# An antibody against a MqsR family toxin, one replacement at a time

The target is a type II toxin-antitoxin system MqsR family toxin from Coriobacteriales, and the binder is an antibody Fv with a heavy and a light chain.

Target sequence: MAGTRNRPTYDLDEVRDLVMADHSRMRSRADRFVRAHYGMMAREVVRSVFAAMRREHFVKSVELEKRPGTWADVYVRMVYDDVEWYVKFFIDGDEPTVEIWSLNWDGTVH

Starting antibody: VH: DVQLQESGPGLVKPSQSLSLTCTVTGYSITSPSQWNWIRQFPGNKLEWMGYIYYNGKTYYNPSLKSRISITRDTSKNQFFLQLNSVTTEDTATYYCAITKGHNSYWGQGTLVTVSA VL: DIVLTQSPTIMSVSPGEKVTLTCSASSSVDDLPLYWYQQKPGSSPKVWIYSASKLASGVPARFSGSGSGTSYSLTISSMEAEDAASYFCLQVNDGLRTFGGGTKLELK

Backbone model:
């Protein structure tokens, strides 16, 4: 059973700086969602959704079932393109990279 | 609320170019969104033709090859369709539309007949 | 190119009957970018279902969507007069949108 925390594991300012600097990588499922709907503008959409993140959007930090020991922060209700977004991510590596585990319209993930 | 209105000639001769204007009110075409042209043929079939994005980049249905051009005038909040070398098979109702997330907002459509 | 085939082209249904509309793809498609549009005569199409199964705002709960791979369905649990319309599936892949041929749903 995956653990849950009520505090962010990662500093939001650092996360946004990394994403704006393109120090980010998308899990295949998250990448497919954004590229399917936004095509060549996918990277700009990712940046814009992260730029809209604020502390009040934080929901929880969860231990990933498929990566034990890895904690991901969940943010919801960022508005971009007239829809609310759901984002789940962690920071990984010595040259830190934001690993975007989920990025989709809120309520559409299965 | 965003509103879109198509305008242009309703009759075009074969081999000429079809040119339409979409006038947008209530929302800026420089906002991050996809600004689309779609057509509906007699018999009800729909075809997505292409879009222009807020940064001016375009994406076209490969079936229209190099016949299609989508442009804009940000000062008038308008975007345009040009379809070259038309034939009677291009007779359709033409819609402009914005895609915003999972929603789309369409104009009322304008019938263009290609006939000698 | 992916071809989306909708059958039947026209369906007549009595009030209260269950309706199932199908959308078949020539090859497997990702269900996340799969839409259904509703179009009434004289009006432009509207998004009815997105992500294969999610109802657009204001769509009655009697509608549902399902499917995966090459086979997708729109279901109306109990047909009402206001449901008479044309329904189109749409697949989005890498920004390219492909419509199915549509099914016209008529009230018997």
């Amino acid at each position: 059973m995956a653990g849950t925390r009520n505090r962010p594991t990662y500093d939001l300012d650092e996360v946004r700086d990394l994403v704006m600097a393109d120090h980010s990588r998308m899990r295949s499922r998250a990448d497919r969602f954004v590229r399917a709907h936004y095509g060549m503008m996918a990277r700009e959409v990712v940046r814009s959704v992260f730029a809209a993140m604020r502390r009040e959007h934080f929901v929880k930090s969860v231990e990933l079932e498929k990566r034990p020991g890895t904690w991901a922060d969940v943010y919801v209700r960022m508005v971009y393109d007239d829809v609310e977004w759901y984002v789940k991510f962690f920071i990984d590596g010595d040259e830190p990279t934001v690993e975007i585990w989920s990025l989709n319209w809120d309520g559409t993930v299965h | 609320d965003v509103q879109l209105q198509e305008s242009g000639p309703g009759l075009v001769k074969p081999s000429q170019s079809l040119s339409l204007t979409c006038t947008v009110t209530g929302y800026s075409i420089t906002s991050p969104s996809q600004w689309n042209w779609i057509r509906q043929f007699p018999g009800n079939k729909l075809e997505w033709m292409g879009y222009i994005y807020y940064n001016g980049k375009t994406y076209y249905n490969p079936s229209l090859k190099s016949r299609i051009s989508i442009t804009r005038d940000t000062s008038k909040n308008q975007f345009f369709l040009q379809l070259n070398s038309v034939t009677t098979e291009d007779t359709a109702t033409y819609y402009c539309a914005i895609t915003k997330g999972h929603n789309s907002y369409w104009g009322q459509g304008t019938l263009v007949t290609v006939s000698a | 190119d992916i071809v989306l085939t909708q059958s039947p082209t026209i369906m007549s249904v009595s009030p209260g009957e269950k309706v199932t509309l199908t959308c078949s793809a020539s090859s497997s498609v990702d269900d996340l970018p799969l839409y259904w549009y509703q179009q009434k005569p004289g009006s432009s199409p509207k998004v009815w279902i997105y992500s294969a199964s999610k109802l657009a705002s204001g769509v009655p709960a009697r509608f549902s969507g399902s499917g995966s791979g090459t086979s997708y369905s729109l279901t109306i649990s109990s047909m009402e007069a206001e449901d008479a319309a044309s329904y189109f599936c749409l697949q989005v892949n890498d920004g390219l949108r492909t419509f199915g041929g549509g099914t016209k749903l008529e009230l018997k």

All structures and effects described here are computed, not measured: each effect rests on how well a structure prediction model rates the interface. Residues are numbered sequentially along each chain shown. Each candidate is compared with the reference, the best design so far, which at first is the starting antibody.

## Heavy CDR-H3 and the edge of CDR-H2

The first candidate carries three replacements, heavy H102L, heavy Y105H and light D31F. Its predicted affinity decreases greatly, so the reference stays. In the reference, heavy H102 in CDR-H3 packs on the target's W105, heavy Y105 only comes near the target's D82, and light D31 in CDR-L1 has no steady partner. The model can no longer place the candidate reliably, so no new contacts can be read. Leucine lacks the aromatic ring that histidine offers W105, which may matter, but the three changes cannot be separated.

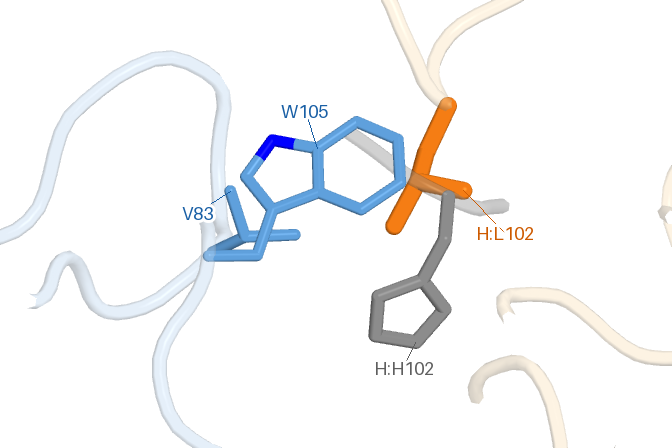
Heavy H102L beside the target's V83 and W105, with the old side chain in gray, the new one in orange and the target in blue. Only one of the repeated predictions is pictured each time, with dashes for its possible hydrogen bonds; the text counts only contacts that most of the models share.

Next comes heavy K57R, in CDR-H2. Predicted affinity is essentially unchanged, and the reference is kept. Heavy K57 packs on the target's M40; arginine does the same and also touches M41. Both side chains are long and positively charged, which probably explains why the swap matters so little.

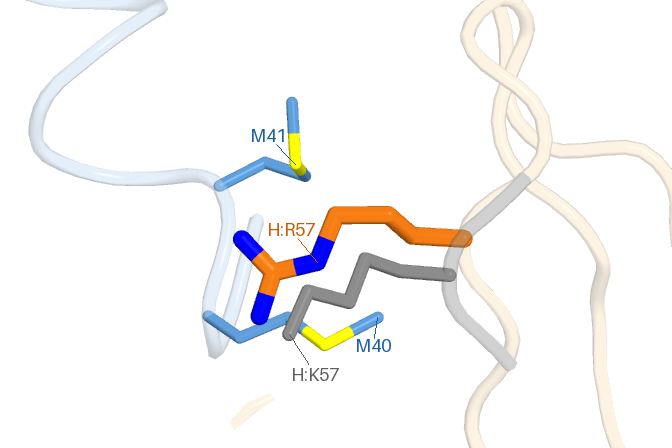
Heavy K57R next to the target's M40 and M41.

## The tip of CDR-H3: heavy 100 and 101

Heavy K100E reverses a charge in CDR-H3. The result is a large decrease in predicted affinity, and the reference stands. Heavy K100 packs on the target's D82 and forms a salt bridge with it. With glutamate there, the model finds no dependable placement. The likely reason is simple: two negative charges repel where opposite charges had attracted.

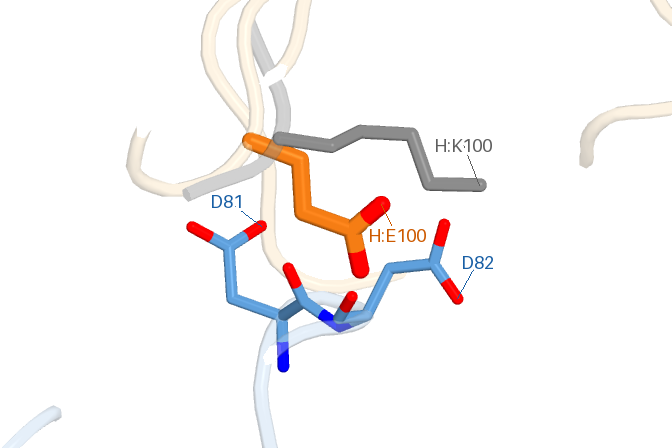
Heavy K100E near the target's D81 and D82, with the candidate laid onto the earlier design's pose.

One position along, the replacement is heavy G101S. Predicted affinity decreases greatly, and the reference does not change. Heavy G101 has no side chain to offer; it works through its backbone, which hydrogen-bonds to the target's D81, including one bond from backbone to backbone. The serine version has no trustworthy pose. Even a small side chain may be too much at this close approach.

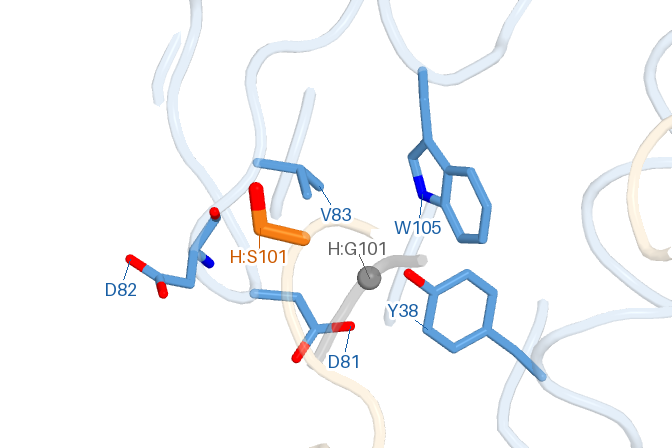
Heavy G101S among the target's Y38, D81, D82, V83 and W105, with the candidate laid onto the earlier design's pose.

Heavy G101R puts a much larger side chain at the same place. Here too predicted affinity falls by a large margin, leaving the reference as it was. The same backbone bonds to the target's D81 are at stake, and again the predicted complex is too uncertain to read. Arginine's positive charge might have been expected to suit D81, yet it does not rescue the candidate, which fits the idea that glycine's lack of bulk is what counts.

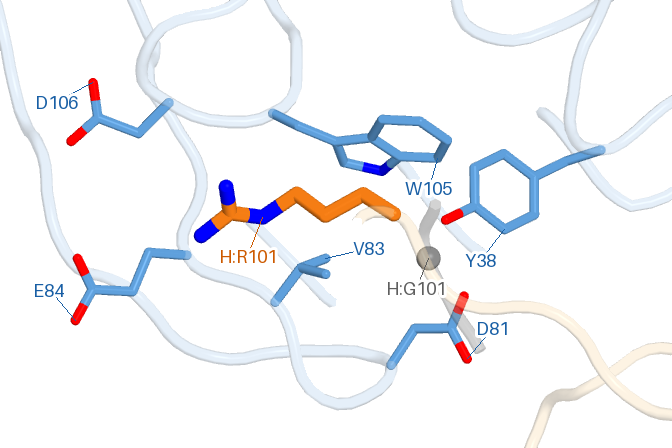
Heavy G101R among the target's Y38, D81, V83, E84, W105 and D106, with the candidate laid onto the earlier design's pose.

## Light CDR-L1, then a set spanning both chains

Light P33L changes a CDR-L1 residue that packs on the target's A36. Predicted affinity increases, and light L33 is carried into the new reference. Leucine keeps the contact with A36 and adds the target's F33, a sensible match of greasy side chains. Nearby, light D30 and light D31 now form salt bridges with the target's R29, and heavy H102 reaches V83. There is a cost: the side chains of heavy Q34 and light K54 lose their hydrogen bonds to the backbone of the target's H37 and G107.

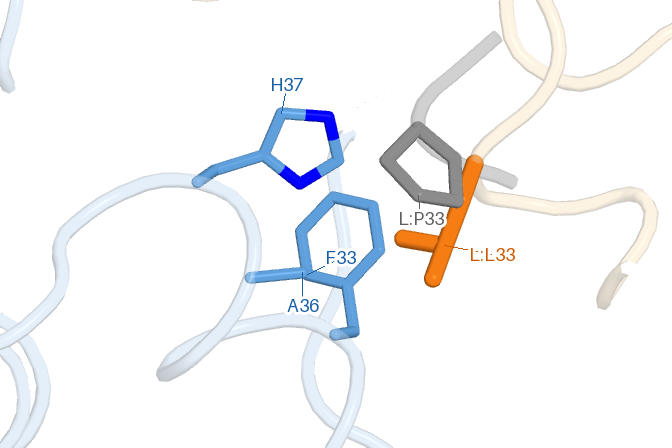
Light P33L beside the target's F33, A36 and H37.

Three replacements arrive together in the next candidate: heavy Y53F, heavy H102W and light D94Q. Predicted affinity increases again, and all three join the reference. Heavy Y53 had hydrogen-bonded to the backbone of the target's Y38 and packed on M40 and M41; phenylalanine gives up the bond but packs on Y38 and M41. Heavy W102 keeps histidine's contacts with V83 and W105. Light D94 had paired backbone to backbone with the target's A36, whereas light Q94 merely sits close to R35 and A36. Elsewhere, heavy Q34 regains its bond to the backbone of H37, and light L32 packs on N104, while light Y35 no longer packs on H37. Tryptophan's broad aromatic surface plausibly suits V83 and W105, but the gain belongs to the set.

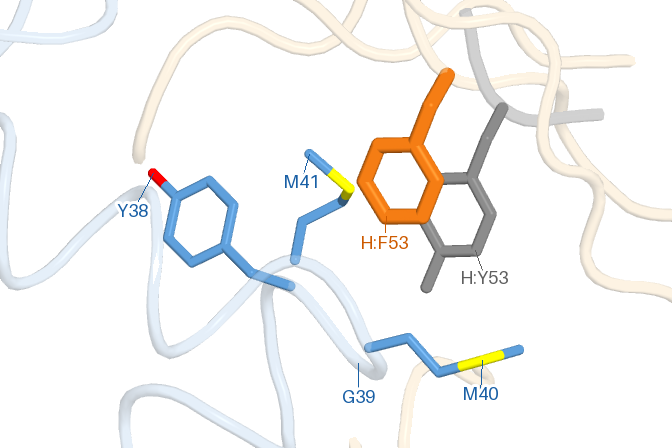
Heavy Y53F near the target's Y38, G39, M40 and M41.

## The light chain at W105 and the arginines

Light Y50M alters a framework residue. It brings a large decrease in predicted affinity, so light Y50 remains. In the reference this tyrosine packs on the target's W105. With methionine, the model loses confidence in the whole arrangement. Methionine is hydrophobic but not aromatic, and W105 may need the flat ring.

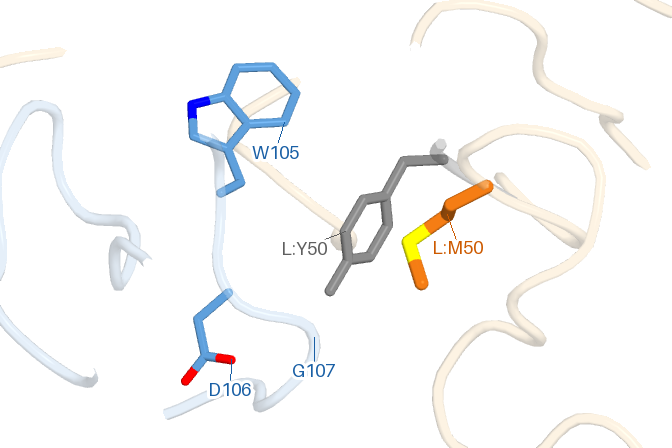
Light Y50M beside the target's W105, D106 and G107.

Light D30H returns to CDR-L1. Predicted affinity decreases greatly, and the reference keeps its aspartate. Light D30 forms salt bridges with the target's R29 and R32; histidine only packs on R29. Light V92 also stops packing on H37. Losing a negative charge that faces two arginines is the likeliest cause.

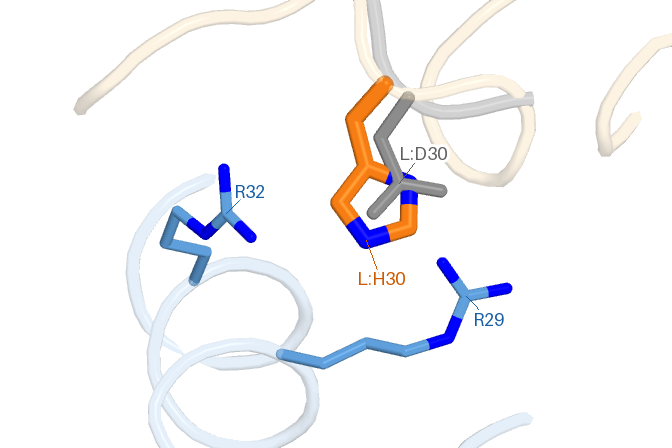
Light D30H facing the target's R29 and R32.

## Three heavy CDRs together, and light 35

This candidate combines heavy S33Y, heavy F53L and heavy W102D. Its predicted affinity is greatly decreased, and none of the three is kept. Heavy S33 lies near the target's D81, heavy F53 packs on Y38 and M41, and heavy W102 packs on V83 and W105. The new complex cannot be placed with any certainty. A charged aspartate is a poor match for V83 and W105, though nothing here shows how much each replacement contributes.

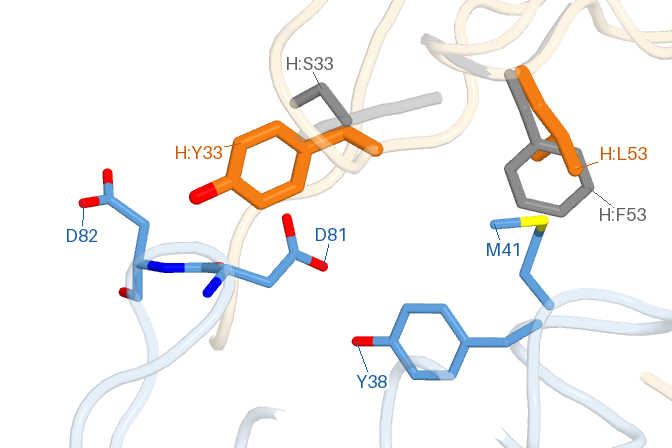
Heavy S33Y and F53L near the target's Y38, M41, D81 and D82, with the candidate laid onto the earlier design's pose.

Light Y35S strips a CDR-L1 tyrosine down to a small side chain. Predicted affinity drops by a large amount, and the reference is unaltered. Light Y35 hydrogen-bonds to the target's H37 and packs on W105. No reliable pose emerges for the serine version. Serine keeps a hydroxyl but is probably too small to fill the same space.

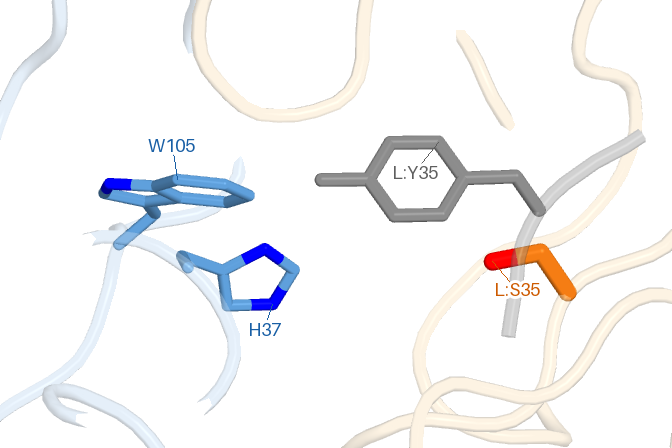
Light Y35S beside the target's H37 and W105.

## Heavy 100 again, and light 35 again

Heavy K100Y tests a neutral aromatic side chain in CDR-H3. There is a large decrease in predicted affinity, and lysine stays in the reference. The contact at stake is still the salt bridge and packing with the target's D82. The predicted pose breaks down with tyrosine, which has size but not the positive charge that D82 seems to call for.

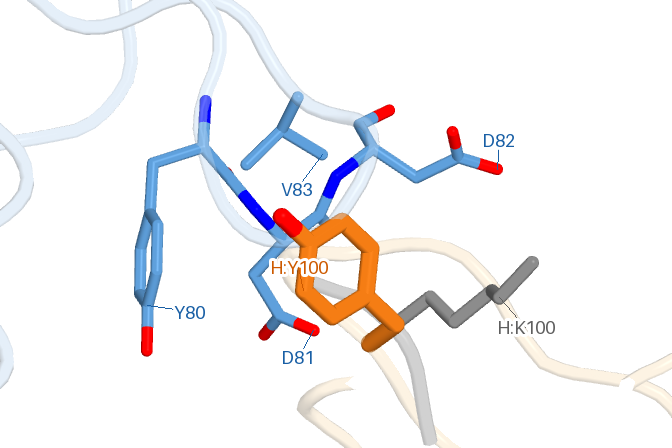
Heavy K100Y near the target's Y80, D81, D82 and V83, with the candidate laid onto the earlier design's pose.

Heavy K100H is a subtler test, since histidine can carry a positive charge but is often neutral. Predicted affinity still decreases greatly, and the reference holds. Histidine packs on the target's D81 and D82 but forms no salt bridge. Other contacts go as well: heavy Y54 with E44, the backbone pairing of heavy G101 with D81, and heavy W102 with V83. Touching the aspartates is apparently no substitute for lysine's steadier charge.

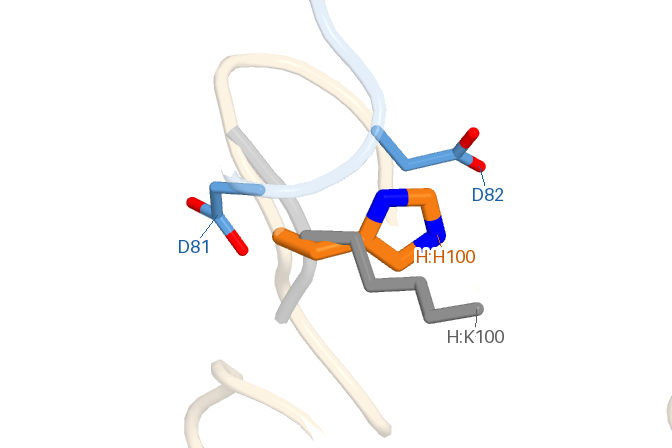
Heavy K100H beside the target's D81 and D82.

Light Y35R swaps the CDR-L1 tyrosine for a long, charged side chain. Predicted affinity decreases greatly, so light Y35 stays. Its hydrogen bond to the target's H37 and its packing on W105 are again what is at risk, and again the model offers no firm pose. Arginine has the length that serine lacks, but not the aromatic ring, so the ring and hydroxyl together may be what this spot needs.

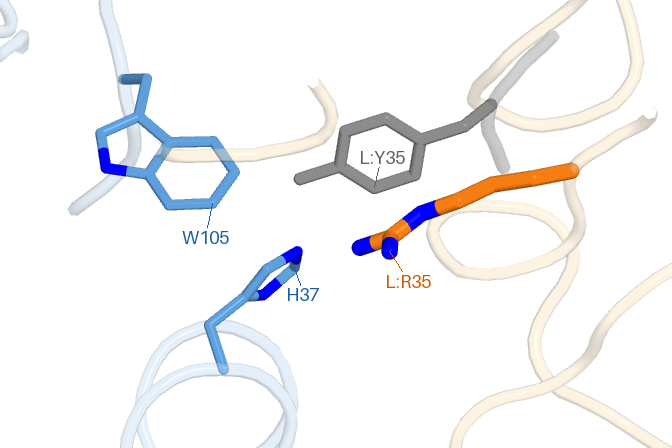
Light Y35R beside the target's H37 and W105.

## Heavy CDR-H1 and its neighbors

Heavy P32Y, heavy Y59M and heavy T99H are tried as a group. Predicted affinity decreases greatly, and the reference is retained. Heavy 32 stays only loosely near the target's Y80 and D81 with either residue. Heavy Y59 had packed on M40 and hydrogen-bonded to its backbone; heavy M59 has no steady contact, and neither does heavy H99. Contacts from heavy F53 to M41, heavy Y54 to E44 and light V92 to H37 vanish too. Methionine has no hydroxyl to replace tyrosine's, a plausible part of the loss, but the group cannot be untangled.

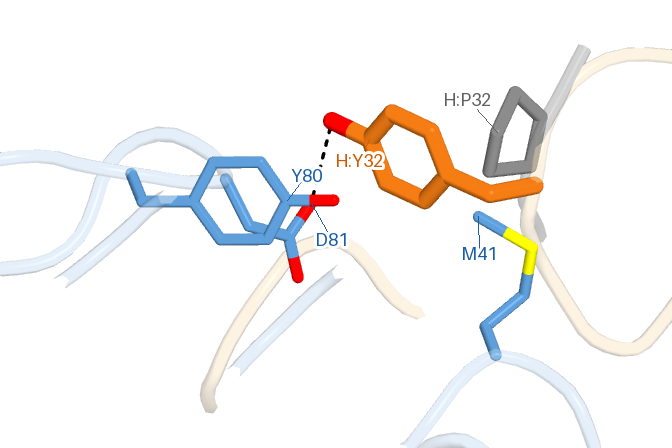
Heavy P32Y near the target's M41, Y80 and D81, with the old binder laid onto the new pose.

Heavy P32S then changes that CDR-H1 position alone. Predicted affinity increases, and serine enters the reference. Heavy S32 itself does little, lying loosely near the target's D81. The clearer change is next door, where heavy S33 now hydrogen-bonds to D81. Heavy K100 loses its salt bridge with D82 in the same model. The small, polar serine may simply let its neighbor engage D81 better.

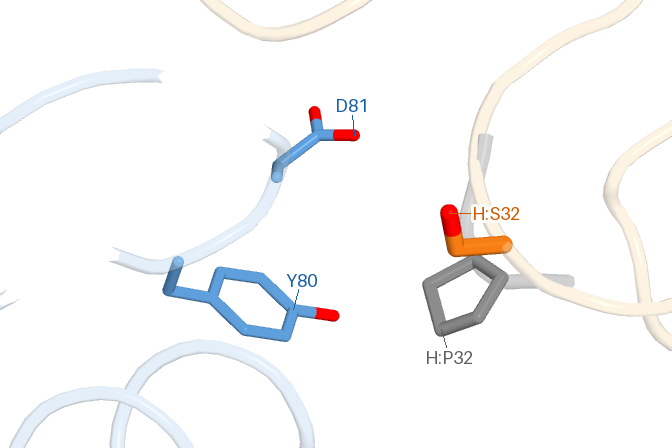
Heavy P32S near the target's Y80 and D81.

Heavy S33A removes the hydroxyl from that neighbor. Predicted affinity decreases greatly, and heavy S33 is kept. Alanine cannot make the side-chain hydrogen bond and is left only near the target's D81, although heavy K100 now packs on D81. The lost bond explains the direction, but the contacts do not fully account for so large a drop.

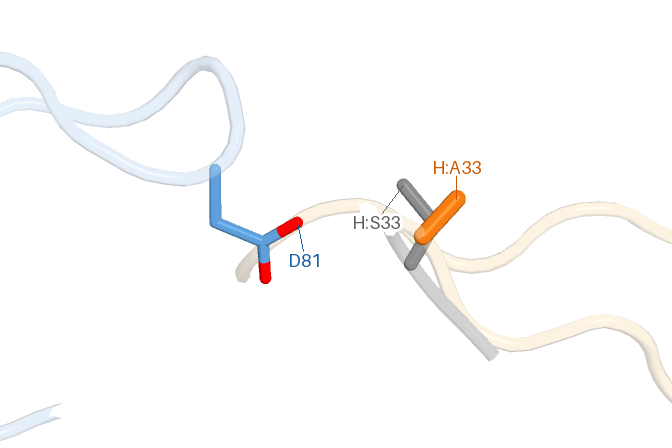
Heavy S33A beside the target's D81.

## The resulting design

The best design overall carries heavy P32S, Y53F and H102W with light P33L and D94Q. Its predicted affinity is greatly increased over the starting antibody.

Final antibody: VH: DVQLQESGPGLVKPSQSLSLTCTVTGYSITSSSQWNWIRQFPGNKLEWMGYIFYNGKTYYNPSLKSRISITRDTSKNQFFLQLNSVTTEDTATYYCAITKGWNSYWGQGTLVTVSA VL: DIVLTQSPTIMSVSPGEKVTLTCSASSSVDDLLLYWYQQKPGSSPKVWIYSASKLASGVPARFSGSGSGTSYSLTISSMEAEDAASYFCLQVNQGLRTFGGGTKLELK

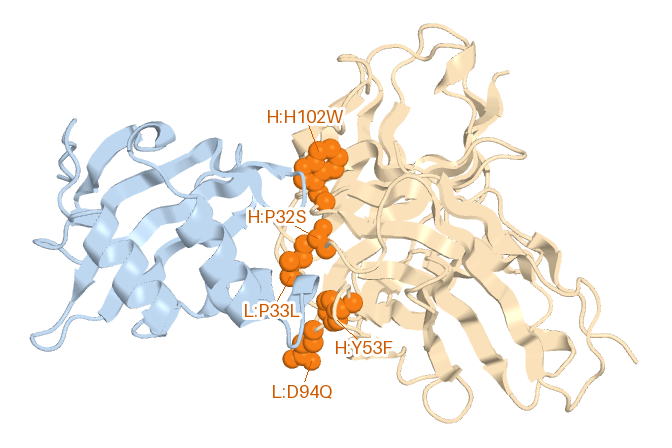
The whole final complex, with the target in pale blue, the antibody in pale orange and the side chains that differ from the start as orange spheres.

## What this target wants from a binder

The predictions favor a small, precise heavy-chain contact with the target's D81 and D82. Lysine is preferred at heavy 100, where glutamate, tyrosine and histidine all fail, even though its salt bridge is absent from the final model. Glycine is preferred at heavy 101, where the backbone does the work and both side chains tried are costly. Serine suits heavy 33 for its hydroxyl, and serine beats proline at heavy 32.

Around the target's V83 and W105, aromatic side chains look best. Light Y50 has the clearest support; tryptophan at heavy 102 is promising but was only tested alongside other changes. Light Y35 appears to need both its ring and its hydroxyl, near H37 and W105.

Facing the target's R29 and R32, a negative charge at light 30 is favored. Leucine at light 33 suits F33 and A36. Against the methionines M40 and M41, heavy 57 accepts lysine or arginine, and phenylalanine at heavy 53 is compatible with a better design, though its own share is unknown.

The changes to avoid, as far as these predictions go, are negative charge at heavy 100, any added side chain at heavy 101, and loss of the aromatic rings at light 35 and 50.